Side-chain replacements in a nanobody designed against a DUF4286 family protein

The starting design is a 125-residue nanobody whose three binding loops, CDR1 to CDR3, all rest against a DUF4286 family protein from Paraburkholderia. The structures and changes in binding described here are all computed predictions, and none has been measured.

Target sequence: MKRHALIVFSNPVPGRESEFNEWYSQRHIQDVLEVPGFLSAQRFRLAQDDANAQWQYLAIYEFEAELPEGVLAELFNRAGSARMVLSDAMDMQHYSATPWVAITEKLGANPNPNPNPNPNR

Starting nanobody: QVQLQESGGGLVQAGGSLRLSCAASGRTKILFSIGWFRQAPGKEREFVAAIFWYLGGTKYVDSVKGRFTISRDNSKNTVYLEMNSLKPEDTAVYYCGAKSFYNNDSSDFDPVDYWGQGTQVTVSS

A model of the two together, with the target as the first chain:
Amino acid sequence: MKRHALIVFSNPVPGRESEFNEWYSQRHIQDVLEVPGFLSAQRFRLAQDDANAQWQYLAIYEFEAELPEGVLAELFNRAGSARMVLSDAMDMQHYSATPWVAITEKLGANPNPNPNPNPNR
Amino acid sequence: QVQLQESGGGLVQAGGSLRLSCAASGRTKILFSIGWFRQAPGKEREFVAAIFWYLGGTKYVDSVKGRFTISRDNSKNTVYLEMNSLKPEDTAVYYCGAKSFYNNDSSDFDPVDYWGQGTQVTVSS
């Protein structure tokens, strides 16, 4: 089993951003996590306002598979069905969805290299 | 590897209809989208229509909107182009092209990873 990331860039239909975010955050990412092999999901918005930027929103999923084909084929089979309702508030003319395979272990930062010195000592 | 096979081309009178099929075989689970392109004699190949797998959507060049419809049959790995109200200007070799999800940006359907061999469409007046 290998760790993978699915990187999804997308935009709302103009004037329907609230509807897009409600569907995406309250429905879609949970439906994606139900696909066997998916481990986590997190949504992001472009940090600095730029109306001319190609992408305003990002979703990062992690999944585990020997090959990404099987996990992604099941995702694609569900998309648009009752198991994974899609929203027309998403701009389906402009989005990107790309799998990536991990080449390292997931490393964490040391949260406190000098463990929280007791301020009362 | 992925192989693409077009079918359904032919000769039709202006105002008529044709349905093109693009059948994918081989490692089809890596596919993310299939589209149609056309090339008239002496012209560059131009985009016609595309359909996408995940966050479903279709794209059309403006000159075919309302006349052409792209669709797919998931169970058969086949994409169709329904061409109605055909004009002499639609005369071309039509190619299907596919992108894998390793090269999947729905904002541009170029570059294509896999090409079919093409099917001739001729629209007579």
């Amino acid at each position: 089993m290998k760790r993978h990331a699915l990187i999804v860039f997308s935009n709302p239909v103009p004037g329907r951003e609230s509807e897009f975010n409600e569907w995406y955050s309250q429905r879609h990412i949970q439906d994606v996590l139900e696909v066997p092999g998916f481990l986590s999901a997190q949504r992001f918005r472009l940090a600095q306002d730029d109306a001319n930027a190609q992408w305003q929103y990002l979703a990062i999923y992690e999944f585990e598979a020997e090959l990404p084909e099987g996990v992604l084929a099941e995702l694609f089979n569900r998309a648009g069905s009752a198991r994974m309702v899609l929203s027309d508030a998403m701009d389906m003319q402009h989005y990107s969805a790309t799998p990536w395979v991990a080449i390292t272990e997931k490393l964490g930062a040391n949260p406190n290299p000098n463990p929280n010195p007791n301020p009362n000592r | 590897q992925v192989q693409l096979q077009e079918s359904g081309g032919g000769l039709v009178q202006a105002g008529g209809s044709l349905r093109l099929s693009c059948a994918a075989s081989g490692r089809t689970k890596i596919l993310f989208s299939i589209g149609w392109f056309r090339q008239a004699p002496g012209k560059e190949r131009e985009f016609v229509a595309a359909i996408f797998w995940y966050l479903g959507g279709t794209k059309y060049v403006d000159s075919v909107k309302g006349r052409f419809t792209i669709s797919r049959d998931n169970s058969k790995n086949t994409v169709y182009l329904e061409m109605n109200s055909l004009k002499p200007e639609d005369t071309a070799v039509y190619y299907c092209g596919a992108k894998s999800f390793y090269n999947n940006d729905s904002s541009d359907f170029d570059p294509v990873d896999y090409w079919g061999q093409g099917t001739q469409v001729t629209v007579s007046s």

Residues are numbered sequentially along each chain, not by an antibody scheme. In CDR1, binder R27 forms a salt bridge with target E69, on a helix that binder K29, I30 and F32 also touch. In CDR2, binder W53 and Y54 meet F76 of the same helix, while binder L55 lies against target loop residues M90 and Y95. CDR3 spans the helix and the target strand from S96 to P99. Each variant is built on and compared with the best design so far, called the parent sequence.

1. F101A removes a CDR3 ring that rests on target P68, E69, L72, F76 and P99. The variant comes out behind in the prediction. Alanine only grazes target L72 and P99, and a new contact between binder F52 and target Y95 apparently cannot make up for the lost packing along the helix.

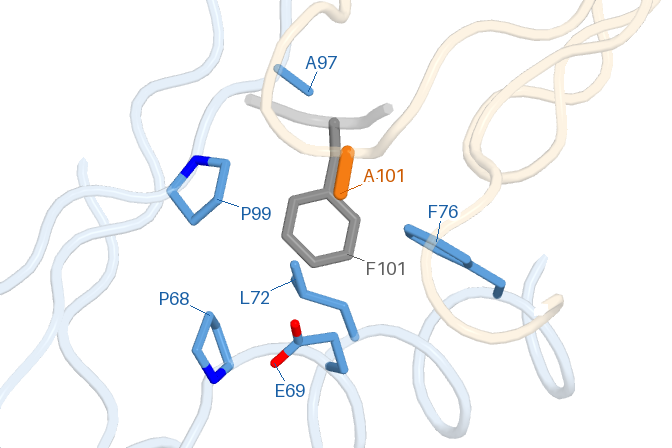
F101A is shown with the old side chain in gray, the new one in orange and target residues, including L72, F76 and P99, in blue. Only one of the repeated predictions is pictured each time, with dashes for its possible hydrogen bonds; the text counts only contacts that most of the models share.

2. F52W and L55G alter CDR2 together. Binder F52 only brushes target Y95, whereas L55 lies against target M90 and Y95 and makes a backbone hydrogen bond to the latter. The calculation strongly disfavors the pair and finds no reliable placement for the binder. Lost leucine packing, a more flexible loop or the bulk of tryptophan could each contribute.

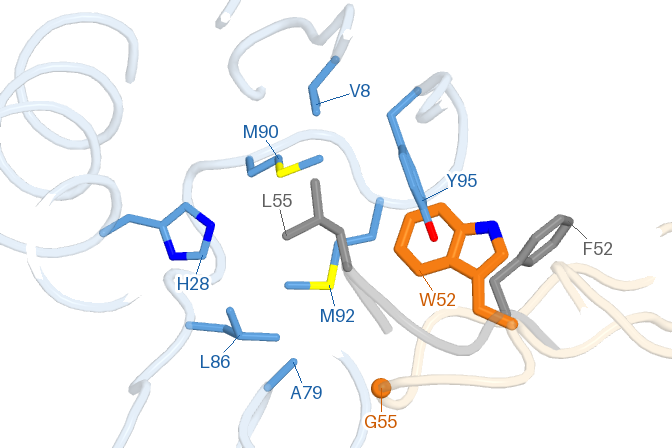
F52W and L55G are laid onto the parent's pose near target L86, M90 and Y95.

3. L55E puts a charge on the side chain facing target M90 and Y95, and N104S shortens a CDR3 residue that touches target T98 and makes a backbone hydrogen bond to S96. Together they are expected to hurt greatly. The complex cannot be modelled with confidence. A carboxylate may be costly on this nonpolar surface, although its effect is not isolated.

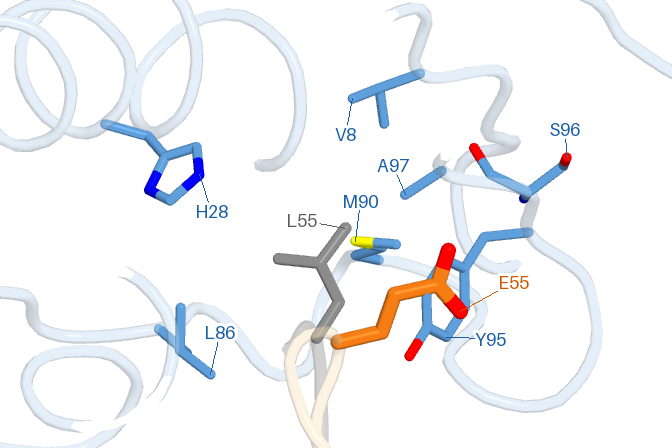
L55E is laid onto the parent's pose beside target H28, M90 and Y95.

4. L55F enlarges the leucine beside target M90 and Y95, while F101M substitutes a flexible chain for the ring on target P68, E69, L72, F76 and P99. This variant comes out ahead in the prediction and becomes the parent sequence. Binder F55 keeps the leucine's contacts and also reaches target V8, H28 and L86, and binder Y54 now touches V8 as well. Binder M101 retains target E69 and L72. Fuller occupation of a mostly hydrophobic pocket is a plausible reason, but this comparison cannot divide the credit between the replacements.

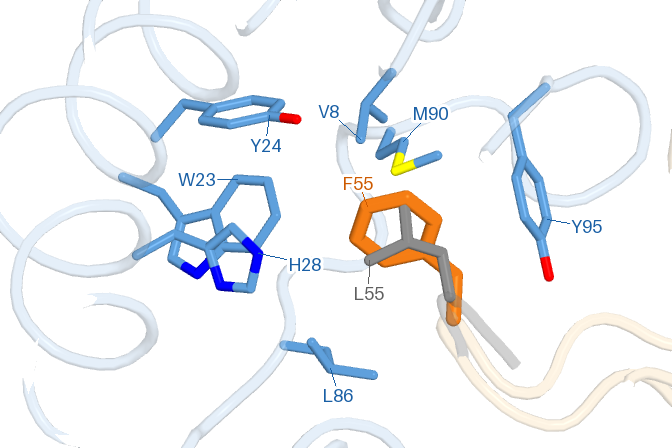
L55F is shown among target V8, H28, L86, M90 and Y95.

5. F32Y adds a hydroxyl to a CDR1 ring that contacts target F76, Y95 and A97 in the new parent sequence. Small as it is, the replacement is heavily disfavored by the calculation. No dependable pose emerges, so it is only an inference that the hydroxyl lacks room or a hydrogen-bonding partner.

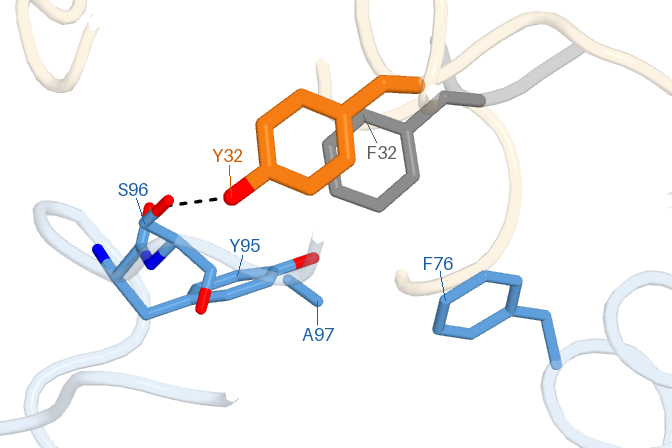
F32Y is shown beside target F76, Y95, S96 and A97.

6. Y102W exchanges a CDR3 tyrosine that lies against target P68 and P99 and hydrogen-bonds to E69. The prediction puts the variant far behind. Of these partners tryptophan keeps only P99, though binder N104 gains contact with target T98. Tyrosine probably suits this end of the helix because it offers both a ring for the prolines and a hydroxyl for the glutamate.

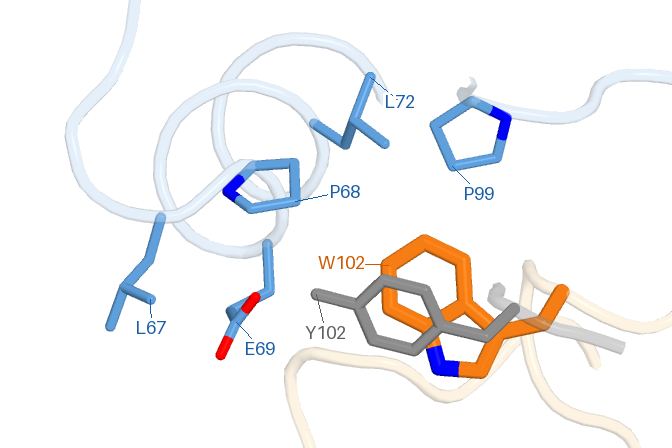
Y102W is shown with target P68, E69 and P99.

7. M101R brings a positive charge to the position touching target E69 and L72. It is expected to hurt considerably. Despite the nearby glutamate, arginine finds no stable partner. Binder Y102 loses its hydrogen bond to target E69 and binder F32 leaves target Y95, although binder G56 gains a backbone hydrogen bond there. As with alanine, the likely cost is lost nonpolar packing on the helix.

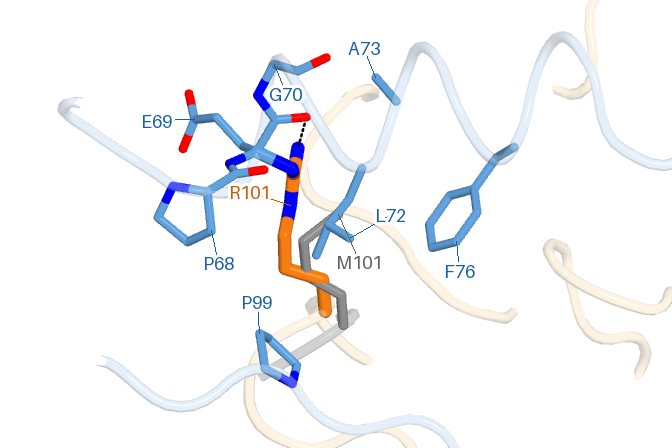
M101R is shown near target E69, L72 and F76.

8. F55E replaces the ring that sits among target V8, H28, L86, M90 and Y95, and N104Y enlarges a residue now only skimming target S96 and T98. The variant falls far behind in the prediction, with no well-defined binding arrangement. This again suggests that the pocket tolerates charge poorly, but glutamate has been paired with a change at binder position 104 on both occasions.

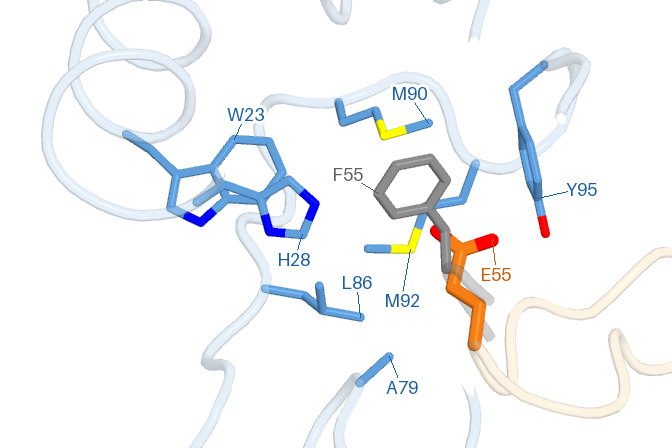
F55E is laid onto the parent's pose among target H28, L86, M90 and Y95.

9. F55W places a larger aromatic group in the same pocket, again with N104Y beside target S96 and T98. The calculation strongly disfavors this combination and cannot place the binder reliably. Tryptophan may be too bulky, or the tyrosine shared with the previous variant may account for both results.

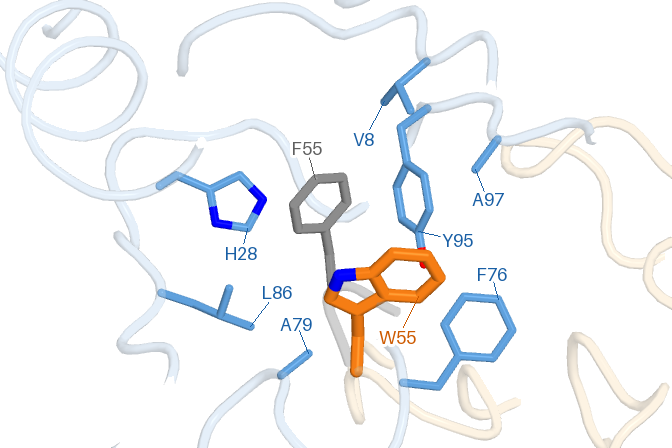
F55W is laid onto the parent's pose near target V8, H28, L86 and Y95.

10. N104D and D105N swap an amide and an acid in CDR3. Binder N104 lightly touches target S96 and T98, and binder D105 has no consistent target contact. The swap is expected to hurt severely, and the modelled pose becomes uncertain. The sparse original contacts do not explain this; moving the charge may disturb the loop's shape.

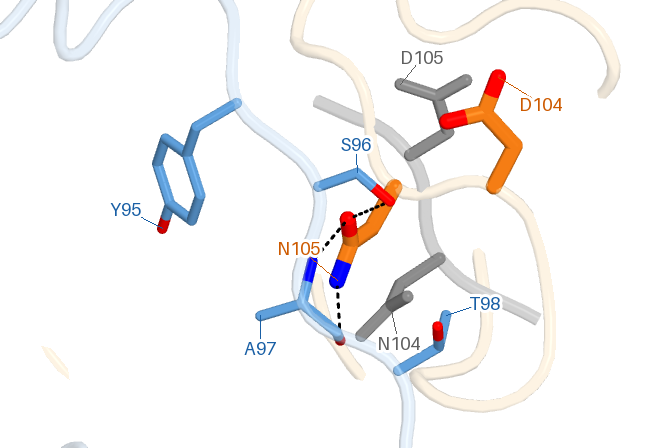
N104D and D105N are shown alongside target Y95, S96, A97 and T98.

11. Y54R replaces a CDR2 tyrosine that hydrogen-bonds to target H28 and nestles among V8, H28, L75, F76, A79 and A97. The variant comes out far behind in the prediction, and no trustworthy pose is found. Arginine can donate hydrogen bonds, but its charged, flexible chain is probably a poor substitute for a ring in these largely nonpolar surroundings.

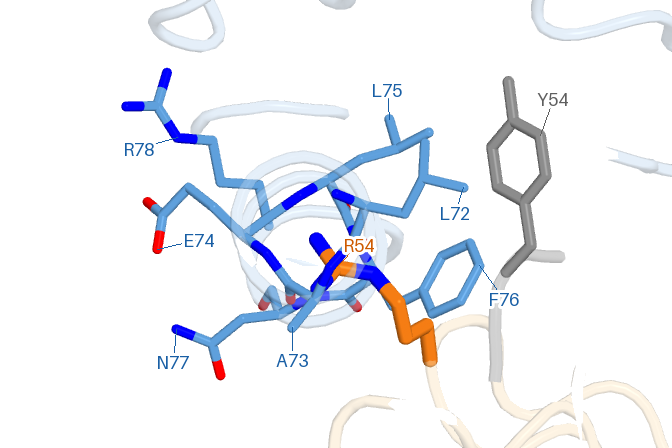
Y54R is laid onto the parent's pose by target L72, L75 and F76.

12. Y54K puts lysine in place of that tyrosine between target H28 and F76, while M101Y returns a ring to the position on target E69 and L72. The pair is strongly disfavored by the calculation, leaving the binder's placement unresolved. Loss of the ring at binder position 54 would agree with the arginine result, though M101Y may also contribute.

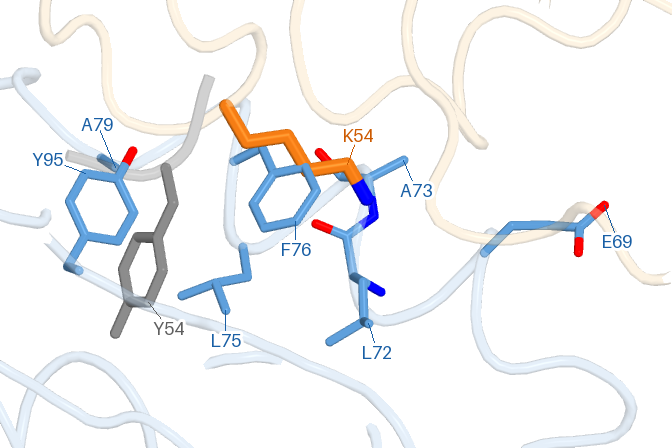
Y54K is laid onto the parent's pose near target L75, F76 and A79.

13. G57I adds a branched side chain to a CDR2 glycine that scarcely reaches target M92. In the prediction it comes out far behind. Isoleucine and binder F55 both gain packing on M92, and binder N104 gains packing and a backbone hydrogen bond with target A97. However, binder K29, Y54 and F55 lose their packing on target A73, H28 and V8, respectively. Glycine may permit a loop conformation that seats its neighbors more effectively.

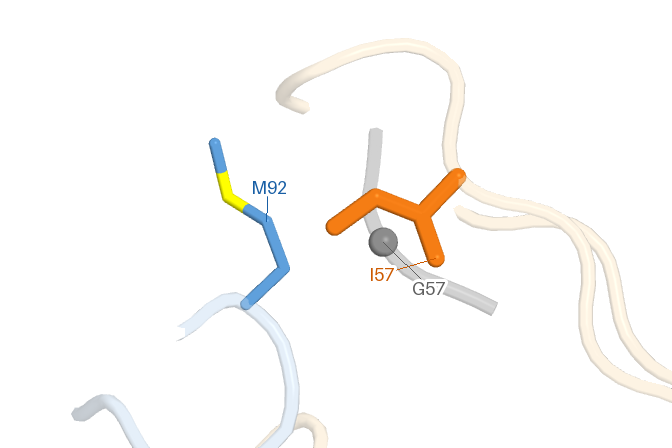
G57I is shown next to target M92.

14. D105V gives CDR3 a small hydrophobic side chain in place of an aspartate with no persistent target contact. The variant comes out about level in the prediction, and the parent sequence is retained. Valine just brushes target T98. Binder F55 trades target H28 for M92, and binder Y54 loses target V8. The charge seems dispensable, but valine appears to offer little in return.

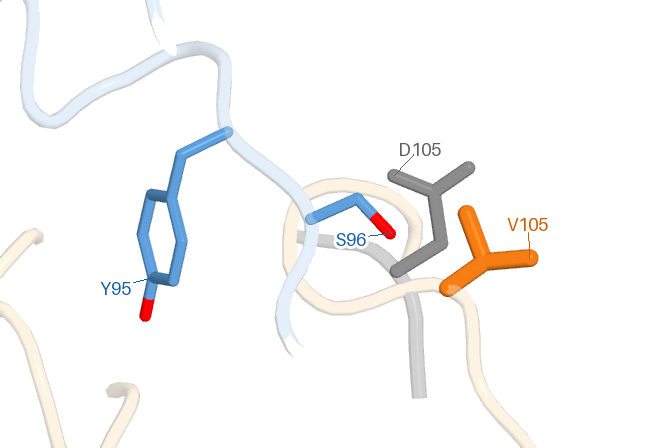
D105V is shown near target Y95 and S96.

15. I30T makes a CDR1 residue resting on target E69 smaller and more polar. The replacement is expected to hurt greatly. Threonine still touches E69, and the only packing lost is between binder Y54 and target H28. The contacts do not account for so large an effect; isoleucine may help support the loops.

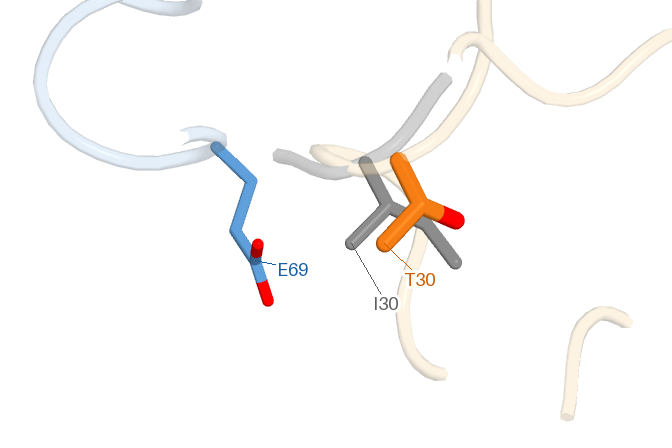
I30T is shown beside target E69.

16. D105W puts a large aromatic side chain in place of the same unengaged CDR3 aspartate. The calculation favors this variant, which becomes the parent sequence. Tryptophan reaches target L72, L75 and F76 on the helix and L6, A97 and P99 on the strands, and its backbone hydrogen-bonds to that of A97. Binder F55 gains target W23 and M92, and binder N104 hydrogen-bonds to target S96. Binder Y54 and F55 both leave target V8, and Y54 also gives up target A97. Since valine makes little difference, the benefit probably comes from a side chain large enough to fill the hydrophobic space between helix and strands.

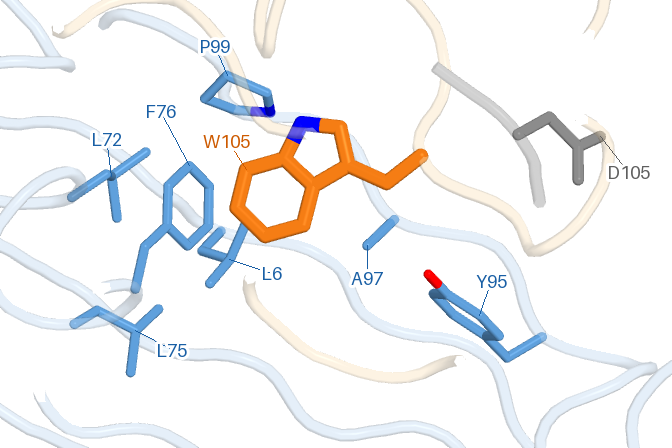
D105W is shown among target L6, L72, L75, F76, A97 and P99.

17. Y54K, now made alone, removes a ring that contacts target H28, L75, F76 and A79, along with its hydrogen bond to H28. The variant lands far behind in the prediction. Lysine touches target F76 and hydrogen-bonds to the backbone of F76, N77 and A79, but the binder shifts. Binder M101 gains target A73 and binder S107 bonds to target Y95, while binder R27 loses its salt bridge and K29 leaves the helix. The new polar contacts seem unable to replace the anchoring provided by tyrosine.

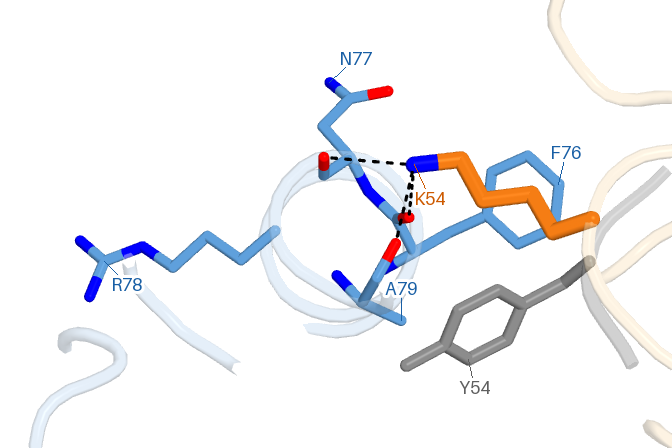
Y54K is shown with target F76, N77, R78 and A79, with the parent binder laid onto the new pose.

18. F55L restores leucine where phenylalanine touches target W23, H28, L86, M90, M92 and Y95. The calculation disfavors the reversal. Leucine keeps most of these partners and the backbone hydrogen bond, but no longer reaches W23 or H28. This single replacement shows that phenylalanine is preferred in this background, probably because it spans the pocket from the target's loop to those helical residues.

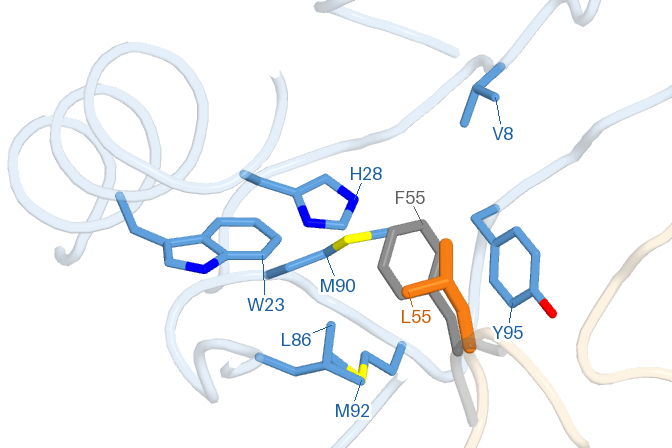
F55L is shown among target W23, H28, L86, M90, M92 and Y95.

The best design overall carries L55F, F101M and D105W, and it comes out far ahead of the starting design in the prediction, with a confidently modelled interface.

Final nanobody: QVQLQESGGGLVQAGGSLRLSCAASGRTKILFSIGWFRQAPGKEREFVAAIFWYFGGTKYVDSVKGRFTISRDNSKNTVYLEMNSLKPEDTAVYYCGAKSMYNNWSSDFDPVDYWGQGTQVTVSS

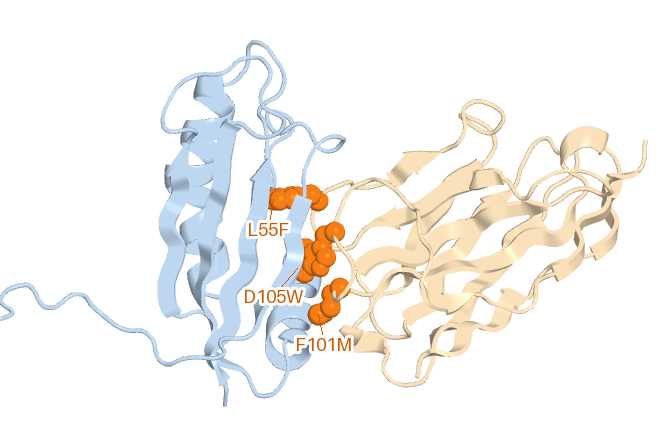
The whole final complex is shown with the target in pale blue, the binder in pale orange and the L55F, F101M and D105W side chains as orange spheres.

Against this target, the predictions favor an interface built around aromatic side chains at binder positions 54, 55 and 105. Tyrosine at 54 links target H28 to L75 and F76, phenylalanine at 55 fills the pocket bounded by target W23, H28, L86, M90 and Y95, and tryptophan at 105 bridges helix and strands. Binder position 101 appears to need a substantial nonpolar side chain against target L72, although methionine is not shown to be better than phenylalanine. At the edge, binder R27 and Y102 supply polar partners for target E69.

The predictions also favor keeping binder I30, F32, G57 and Y102, where even modest replacements can be costly. They argue against positive charge at binder position 54 and against arginine or alanine at 101. Glycine, glutamate or tryptophan at 55 and replacements of binder N104 also warrant caution, though these are disfavored only in combinations. New contacts are expected to help when they fill hydrophobic space while leaving the existing anchors seated.